Mutations in a nanobody designed against Bacteroidales Cas1

A leucine flanked by an asparagine and an arginine lies in a loop between strands at the site considered here. The target was the CRISPR-associated protein Cas1 from Bacteroidales, possibly a single domain of it, and the binder was a 119-residue nanobody. All structures and binding effects below were inferred by computation, and none was observed experimentally.

Target sequence: MLKRALFFSTPFCLSLRDNQLVIATKEAPNLRKSVPIEDIGVVVLEHQQTTVTLPLLNALSDRNVAVAFATATGCPTPC

Starting nanobody: QVQLVESGGGLVQAGGSLRLSCAASGITLSGDQNGWYRQAPGKERELVAGINPDDGSTYYADSVKGRFTISRDNAKNTVYLQMNSLKPEDTAVYYCAALDADGYNGLYWGQGTQVTVSS

Folding the sequences together gives this model.
């Protein structure tokens, strides 16, 4: 059964709170969204400036959430 | 495609009021955090007001507390900023912002609407 796939193609700050993946940006740190980790099957990190906390990585690993790395094509850094 | 379109800006005398609107398409605002930011000439963009989908709580910058009110009309997929007791210091371009991680993975901004408060 397929769970949600979350793609982070722009710079985000990803962290853990209350068993939730917390999604924020550097440009608007007080504007954030939470996603329950149990709803997530895969997280795709597409931007090298995206940050993740170790507690988040541990929580994803504990629930067998796949973490994949991809790079944006055709866009010279720093986009 | 996600679009945020601001309206309601203009020129107003100090002490006056304006109501800004942000109409969204391509996302449902009630499912995401929404905010109003502003940028005055020579200054960095700053958060003015925000509204959370989870608990419905609002927050305001100290400089606007008691004067500005953020609200959302889910039926129109529109977020508003009611600005009362306007001061010349409120002069700025006001931007609507929304964060969406599902399917779009981005921070979305509107084009901005100019608010000018004359003394």
């Amino acid at each position: 059964m397929l769970k949600r796939a979350l793609f982070f193609s722009t710079p985000f700050c990803l962290s853990l709170r209350d068993n939730q993946l917390v999604i924020a940006t550097k440009e608007a740190p007080n504007l954030r969204k939470s996603v329950p980790i149990e709803d997530i099957g895969v997280v795709v990190l597409e931007h090298q400036q995206t940050t993740v906390t170790l507690p988040l990585l541990n929580a994803l690993s504990d629930r067998n959430v796949a973490v994949a790395f991809a790079t944006a094509t055709g866009c010279p850094t720093p986009c | 495609q996600v679009q945020l379109v601001e309206s309601g800006g203009g020129l107003v005398q100090a002490g006056g009021s304006l109501r800004l609107s942000c109409a969204a398409s391509g996302i449902t605002l009630s499912g995401d955090q929404n905010g109003w930011y502003r940028q005055a000439p020579g200054k960095e963009r700053e958060l003015v007001a925000g509204i959370n989908p989870d608990d419905g709580s609002t927050y305001y910058a100290d400089s606007v507390k008691g004067r500005f009110t953020i609200s959302r009309d889910n039926a129109k997929n529109t977020v508003y900023l009611q600005m009362n007791s306007l001061k010349p210091e409120d002069t700025a371009v006001y931007y609507c912002a929304a964060l969406d991680a599902d399917g779009y993975n981005g921070l979305y901004w509107g084009q901005g609407t100019q608010v000018t408060v004359s003394s």

Residues are numbered sequentially along each chain, without an antibody numbering scheme. All mutations were in the binder, and each variant was made from and compared with the parent, the best design at that point.

(1) L99D placed an acid in CDR3, where Leu99 had no assignable contacts because the starting design could not be reliably positioned on the target. With L99D, the binder was predicted to rank below the parent. Its placement remained uncertain, leaving no structural explanation.

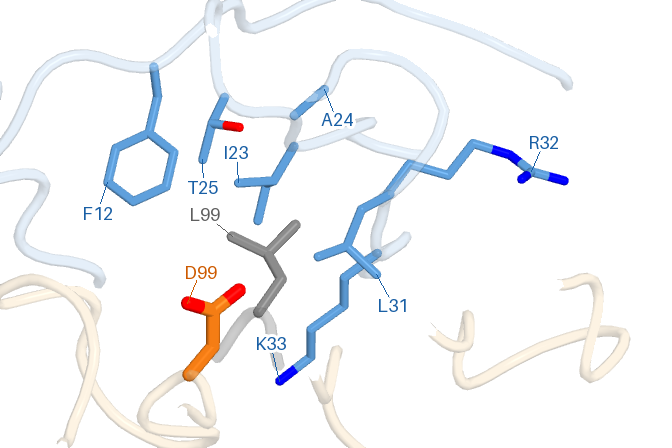
L99D (old side chain gray, new one orange) is shown with target residues in blue, including Ile23, Leu31, Arg32 and Lys33. Here and below, any dashes link polar atoms that lie close in one sampled model; only those that persist from model to model count as bonds in the text.

(2) L99R gave the same unplaced leucine a positive charge instead. Predicted affinity following L99R was lower. Again no dependable pose emerged; neither charge was an acceptable substitute for this hydrophobic side chain in the starting design.

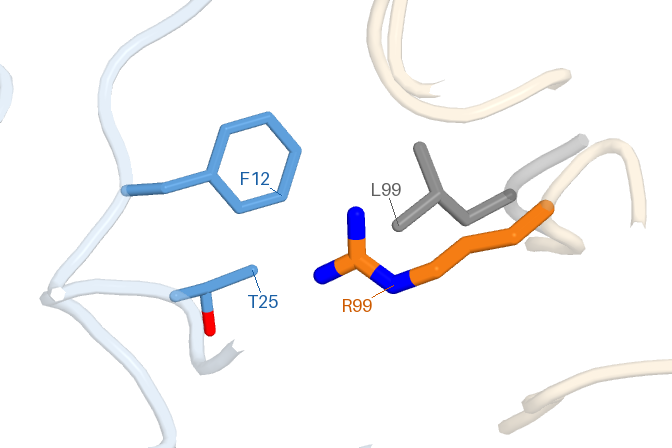
L99R is shown with target Phe12 and Thr25, the old binder overlaid on the new pose.

(3) D32W exchanged a CDR1 aspartate, also without defined partners, for a large aromatic residue. Modelled binding suffered. The added nonpolar surface did not settle the binder into any clear orientation.

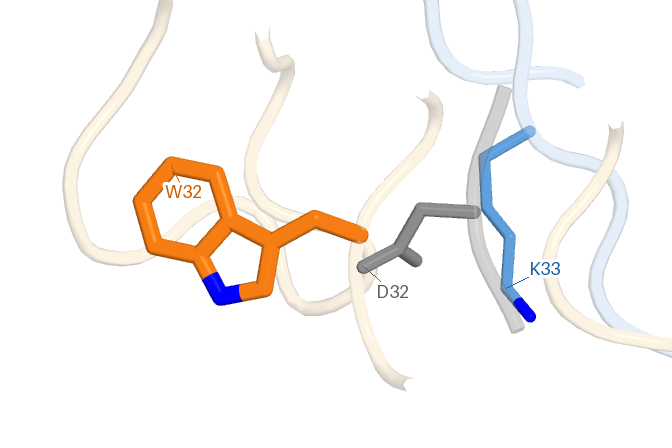
D32W is shown with target Lys33.

(4) A97W enlarged an alanine at the base of CDR3 whose contacts were likewise unknown. The computation suggested that A97W hurt binding. The complex stayed too ill-defined to show why, and the starting design remained the parent.

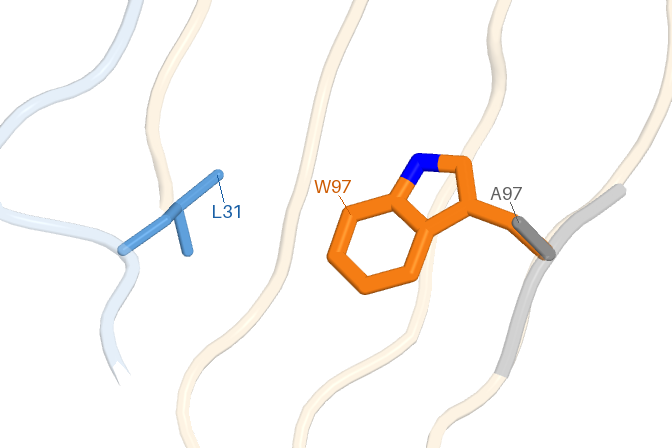
A97W is shown with target Leu31, the old binder overlaid on the new pose.

(5) D32A+N105P altered CDR1 and CDR3 together, at residues with no established contacts. With this pair, the binder was predicted to rank far above the parent, and it became the new parent. A defined complex appeared, in which Pro105 rested against target Phe8 and Phe12 while Ala32 grazed target Lys33. Proline offers aromatic rings a nonpolar face and restricts its own backbone, which may have helped, but the gain could not be assigned to either mutation alone.

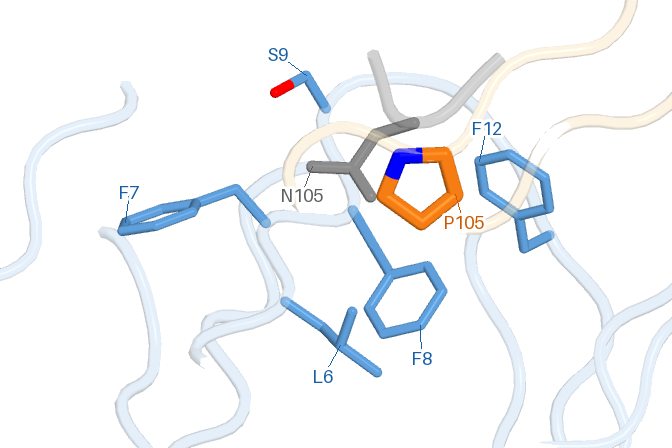
N105P is shown with target Phe7, Phe8 and Phe12.

(6) Q33S shortened a CDR1 glutamine that lay against target Leu31 and Arg32. Computed affinity following Q33S was higher, and the mutation was carried forward. Ser33 kept the Leu31 contact and formed a hydrogen bond to the backbone of Arg32. A short polar side chain probably suited this close approach to the target's main chain.

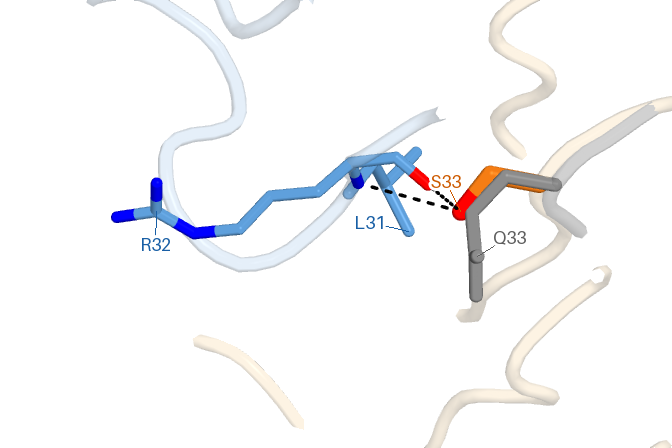
Q33S is shown with target Leu31 and Arg32.

(7) G31D added an acidic side chain to a CDR1 glycine whose backbone was hydrogen-bonded to target Lys33. Predicted binding was essentially unaffected, and the parent was retained. Asp31 preserved the backbone bond without forming a salt bridge. Elsewhere, binder Trp109 gained a hydrogen bond to target Glu27, and binder Ser33 and Tyr59 settled against target Arg32 and Asn30, while binder Tyr37 lost a hydrogen bond to Asn30. These shifts may have offset one another.

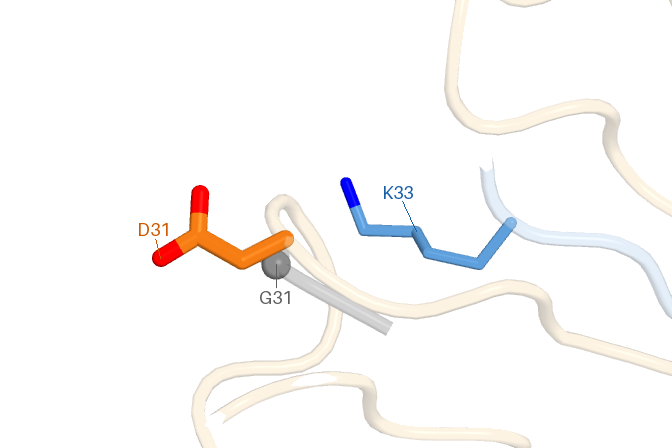
G31D is shown with target Lys33.

(8) N34K replaced a CDR1 asparagine that made only marginal contact with target Leu31. The mutation seemed to help binding in the model and was adopted. Lys34 touched Leu31 just as lightly, so the contacts did not account for the gain.

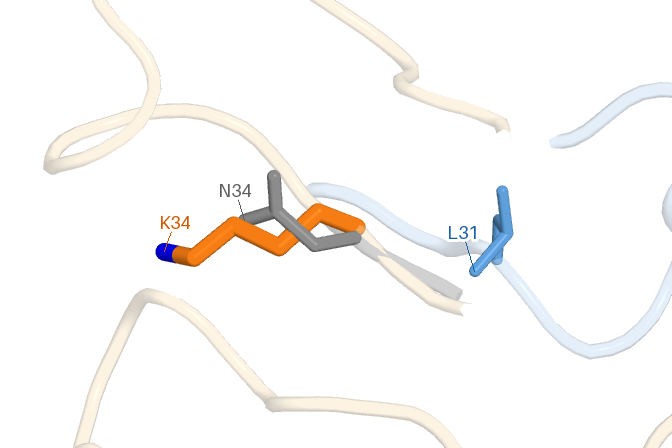
N34K is shown with target Leu31.

(9) Y59L removed a CDR2 tyrosine that was hydrogen-bonded to the backbone of target Asn30. With Y59L, the binder was expected to rank alongside the parent, which was kept. Leu59 only brushed Asn30, and binder Asp54 gained a salt bridge with target Lys33. The tyrosine's bond was either dispensable or compensated.

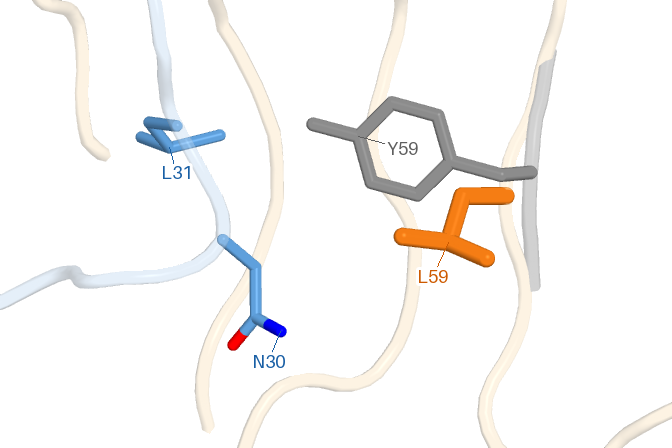
Y59L is shown with target Asn30 and Leu31.

(10) P53D+P105N replaced CDR2 Pro53, which skimmed target Arg32 and Lys33, and Pro105, which lay against target Phe8 and Phe12. Predicted affinity following the pair was lower. Yet Asp53 formed a salt bridge with Lys33, and binder Leu99 also reached that lysine. Asn105 kept both phenylalanine contacts and added hydrogen bonds to the backbone of target Phe7. Greater loop flexibility without the prolines may have outweighed these additions, although neither mutation was isolated.

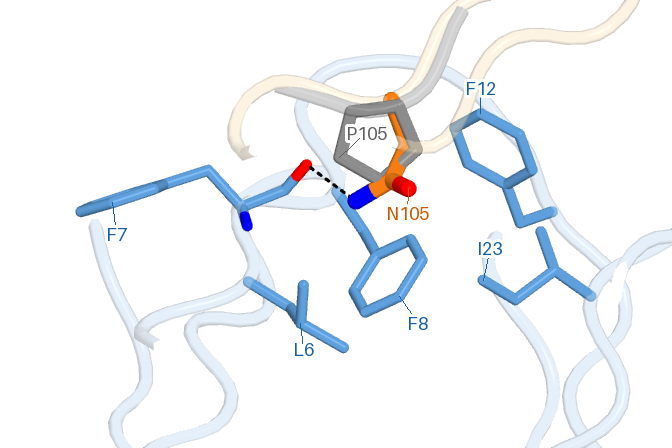
P105N is shown with target Phe7, Phe8, Phe12 and Ile23.

(11) L107Y enlarged a CDR3 leucine seated against target Thr25, Glu27 and Ala28. Modelled binding suffered severely. Tyr107 retained Thr25 and Ala28 but exchanged Glu27 for target Leu31. Binder Leu99 lost its own contact with Leu31, and binder Tyr37 and Tyr59 lost hydrogen bonds to target Asn30. The ring was probably too large for the space and disturbed the fit along the target loop.

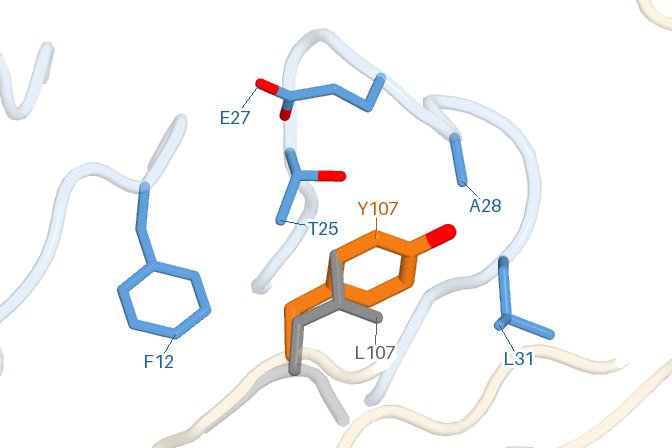
L107Y is shown with target Thr25, Glu27, Ala28 and Leu31.

(12) D54N neutralized a CDR2 aspartate at the fringe of target Lys33 and Ser34. The change appeared not to matter for predicted binding and was not kept. Asn54 retained only a faint contact with Ser34, suggesting that this peripheral charge had contributed little.

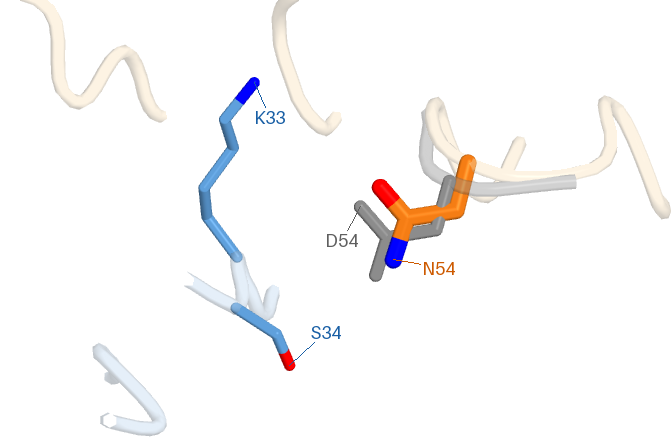
D54N is shown with target Lys33 and Ser34.

(13) Y104V+P105N changed adjacent CDR3 residues: Tyr104, which leaned on target Phe7, and Pro105, which met target Phe8 and Phe12. With both mutations, the binder was predicted to rank below the parent. Val104 scarcely reached Phe7, while Asn105 again kept its aromatic neighbors and hydrogen-bonded to the Phe7 backbone. Both pairs containing P105N had thus fared worse, consistent with a preference for proline but not proof of it.

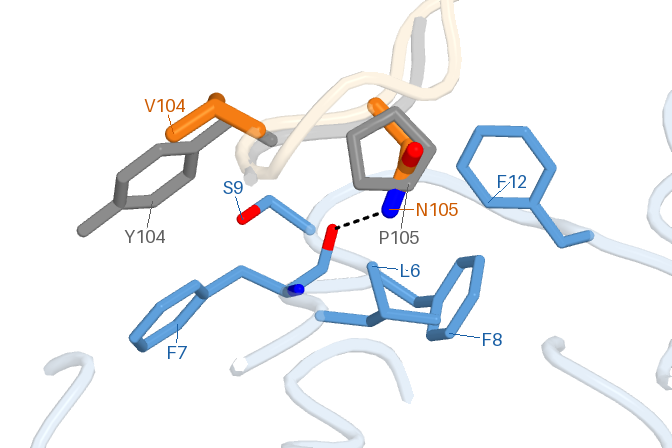
Y104V+P105N is shown with target Phe7, Phe8, Ser9 and Phe12.

(14) A98Y introduced a ring at a CDR3 alanine that hardly contacted target Leu31. Computed affinity following A98Y was lower. Tyr98 engaged Leu31 no more closely, although binder Asp102 gained a salt bridge with target Arg4 and binder Pro105 reached target Phe7. The contacts did not explain the decline; crowding at the base of CDR3 was one possibility.

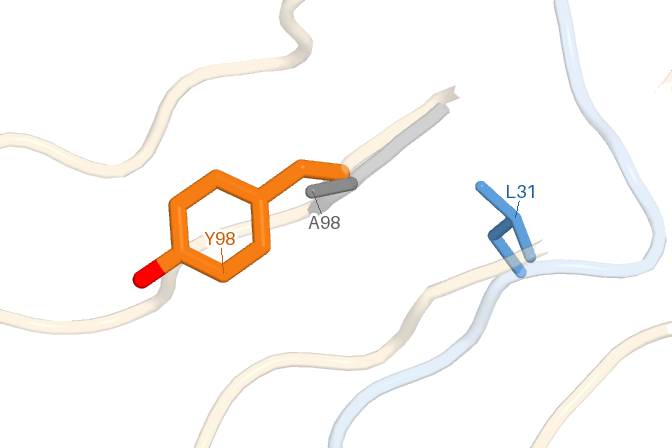
A98Y is shown with target Leu31.

(15) A101Y replaced a CDR3 alanine that touched target Lys33 and was hydrogen-bonded through its backbone to target Arg4. Predicted binding weakened. Tyr101 spread across target Arg4, Ile23, Lys33 and Val35, and binder Asp54 paired with Lys33, but the backbone bond to Arg4 disappeared. The larger footprint perhaps came at the cost of a close main-chain approach.

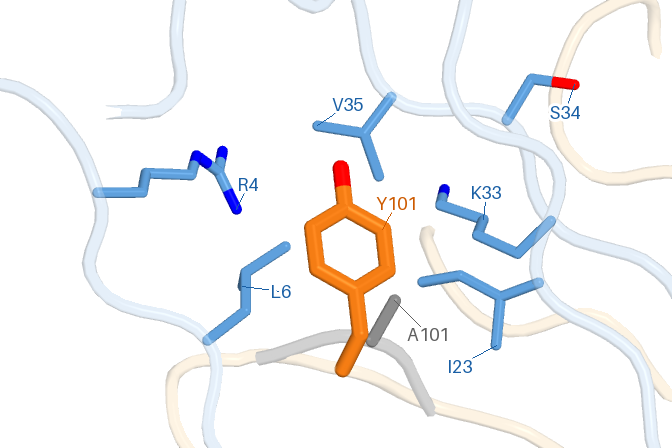
A101Y is shown with target Arg4, Ile23, Lys33 and Val35.

(16) S33I+Y104V replaced Ser33, which adjoined target Leu31 and Arg32 and bonded to the Arg32 backbone, together with Tyr104, which lay on target Phe7. The model indicated that this pair hurt binding greatly. Ile33 contacted target Leu31, Arg32 and Lys33 but had no hydroxyl to maintain the bond, and Val104 merely grazed target Phe7 and Ser9. Binder Pro105 gained Phe7, but binder Tyr37 lost its hydrogen bonds to target Asn30 and binder Leu107 parted from target Glu27. The branched isoleucine may have displaced the target loop, though its effect was not separated from that of Y104V.

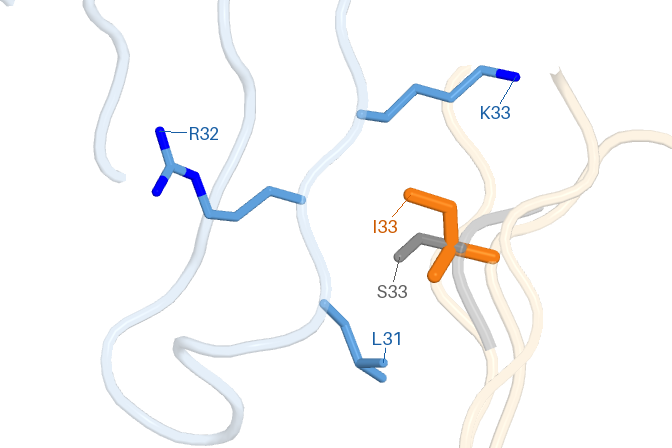
S33I is shown with target Leu31, Arg32 and Lys33.

(17) Y104P substituted proline for the tyrosine resting on target Phe7. With Y104P, the binder was predicted to rank above the parent, and the mutation was incorporated. Pro104 made no persistent target contact. Binder Gly103 gave up a main-chain hydrogen bond with Phe7, the backbones of binder Asp102 and Gly103 bonded to target Arg4, and binder Leu99 gained contact with target Lys33. The benefit probably came from proline reshaping CDR3, an effect that simply shrinking the side chain to valine would not be expected to reproduce.

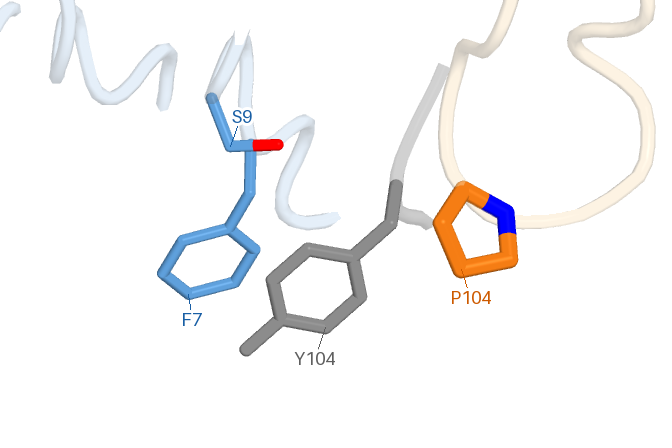
Y104P is shown with target Phe7 and Ser9.

(18) Y59F removed only the hydroxyl of Tyr59, which was hydrogen-bonded to the backbone of target Asn30. Predicted affinity following Y59F was about the same, and the parent stood. Phe59 lay against Asn30 without the bond. Together with Y59L, this suggested that the hydroxyl was not essential.

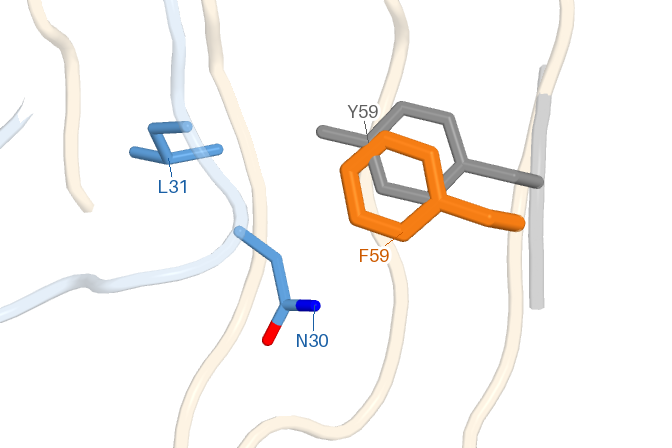
Y59F is shown with target Asn30 and Leu31.

(19) L99V trimmed the CDR3 leucine, which by then contacted target Ile23, Leu31, Arg32 and Lys33. Modelled binding was largely unaffected, and the mutation was not adopted. Val99 kept only the Leu31 contact. Given the earlier losses with aspartate and arginine, albeit in a poorly positioned design, nonpolar character seemed to matter more here than reach.

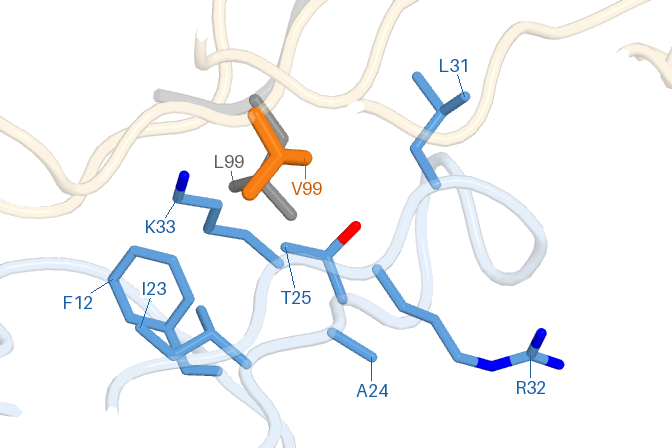
L99V is shown with target Ile23, Leu31, Arg32 and Lys33.

The best design overall was variant 17, carrying D32A+Q33S+N34K+Y104P+N105P. It was predicted to bind far better than the starting nanobody, with a confidently modelled interface.

Final nanobody: QVQLVESGGGLVQAGGSLRLSCAASGITLSGASKGWYRQAPGKERELVAGINPDDGSTYYADSVKGRFTISRDNAKNTVYLQMNSLKPEDTAVYYCAALDADGPPGLYWGQGTQVTVSS

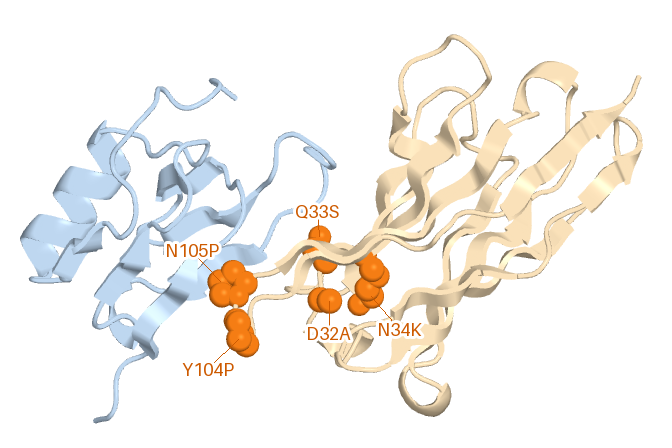
The whole final complex is shown with the target pale blue, the binder pale orange and the side chains that differ from the start as orange spheres.

The predictions favored a close fit along the target from Thr25 to Lys33. On the binder, this called for a small polar Ser33 bonding to the Arg32 backbone, a nonpolar leucine or valine at 99 against Leu31, and Leu107 beside Thr25, Glu27 and Ala28. Binder framework residues completed this surface, although none was varied: Tyr37 hydrogen-bonded to Asn30, Leu47 lay against it, Arg45 bonded to the Glu27 backbone, and Trp109 covered Glu27 and Ala28. Lysine was favored over asparagine at binder position 34, for reasons that remained unclear.

At the neighboring strands, the predictions favored a CDR3 with small Ala101 and prolines at 104 and 105. The backbone of binder residues 101 to 103 bonded to target Arg4, Asp102 formed a salt bridge with target Lys33, and Pro105 met target Phe8 and Phe12. Binder positions 31, 54 and 59 tolerated the substitutions tried.

The predictions argued against large aromatics at binder positions 98, 101 and above all 107, against the pairs that put isoleucine at 33 or asparagine at 105, and, in the starting design, against charge at 99 or tryptophan at 32 or 97. Extra salt bridges and broader contact did not by themselves improve predicted binding; the favored changes were mostly compact side chains and residues likely to restrain CDR3.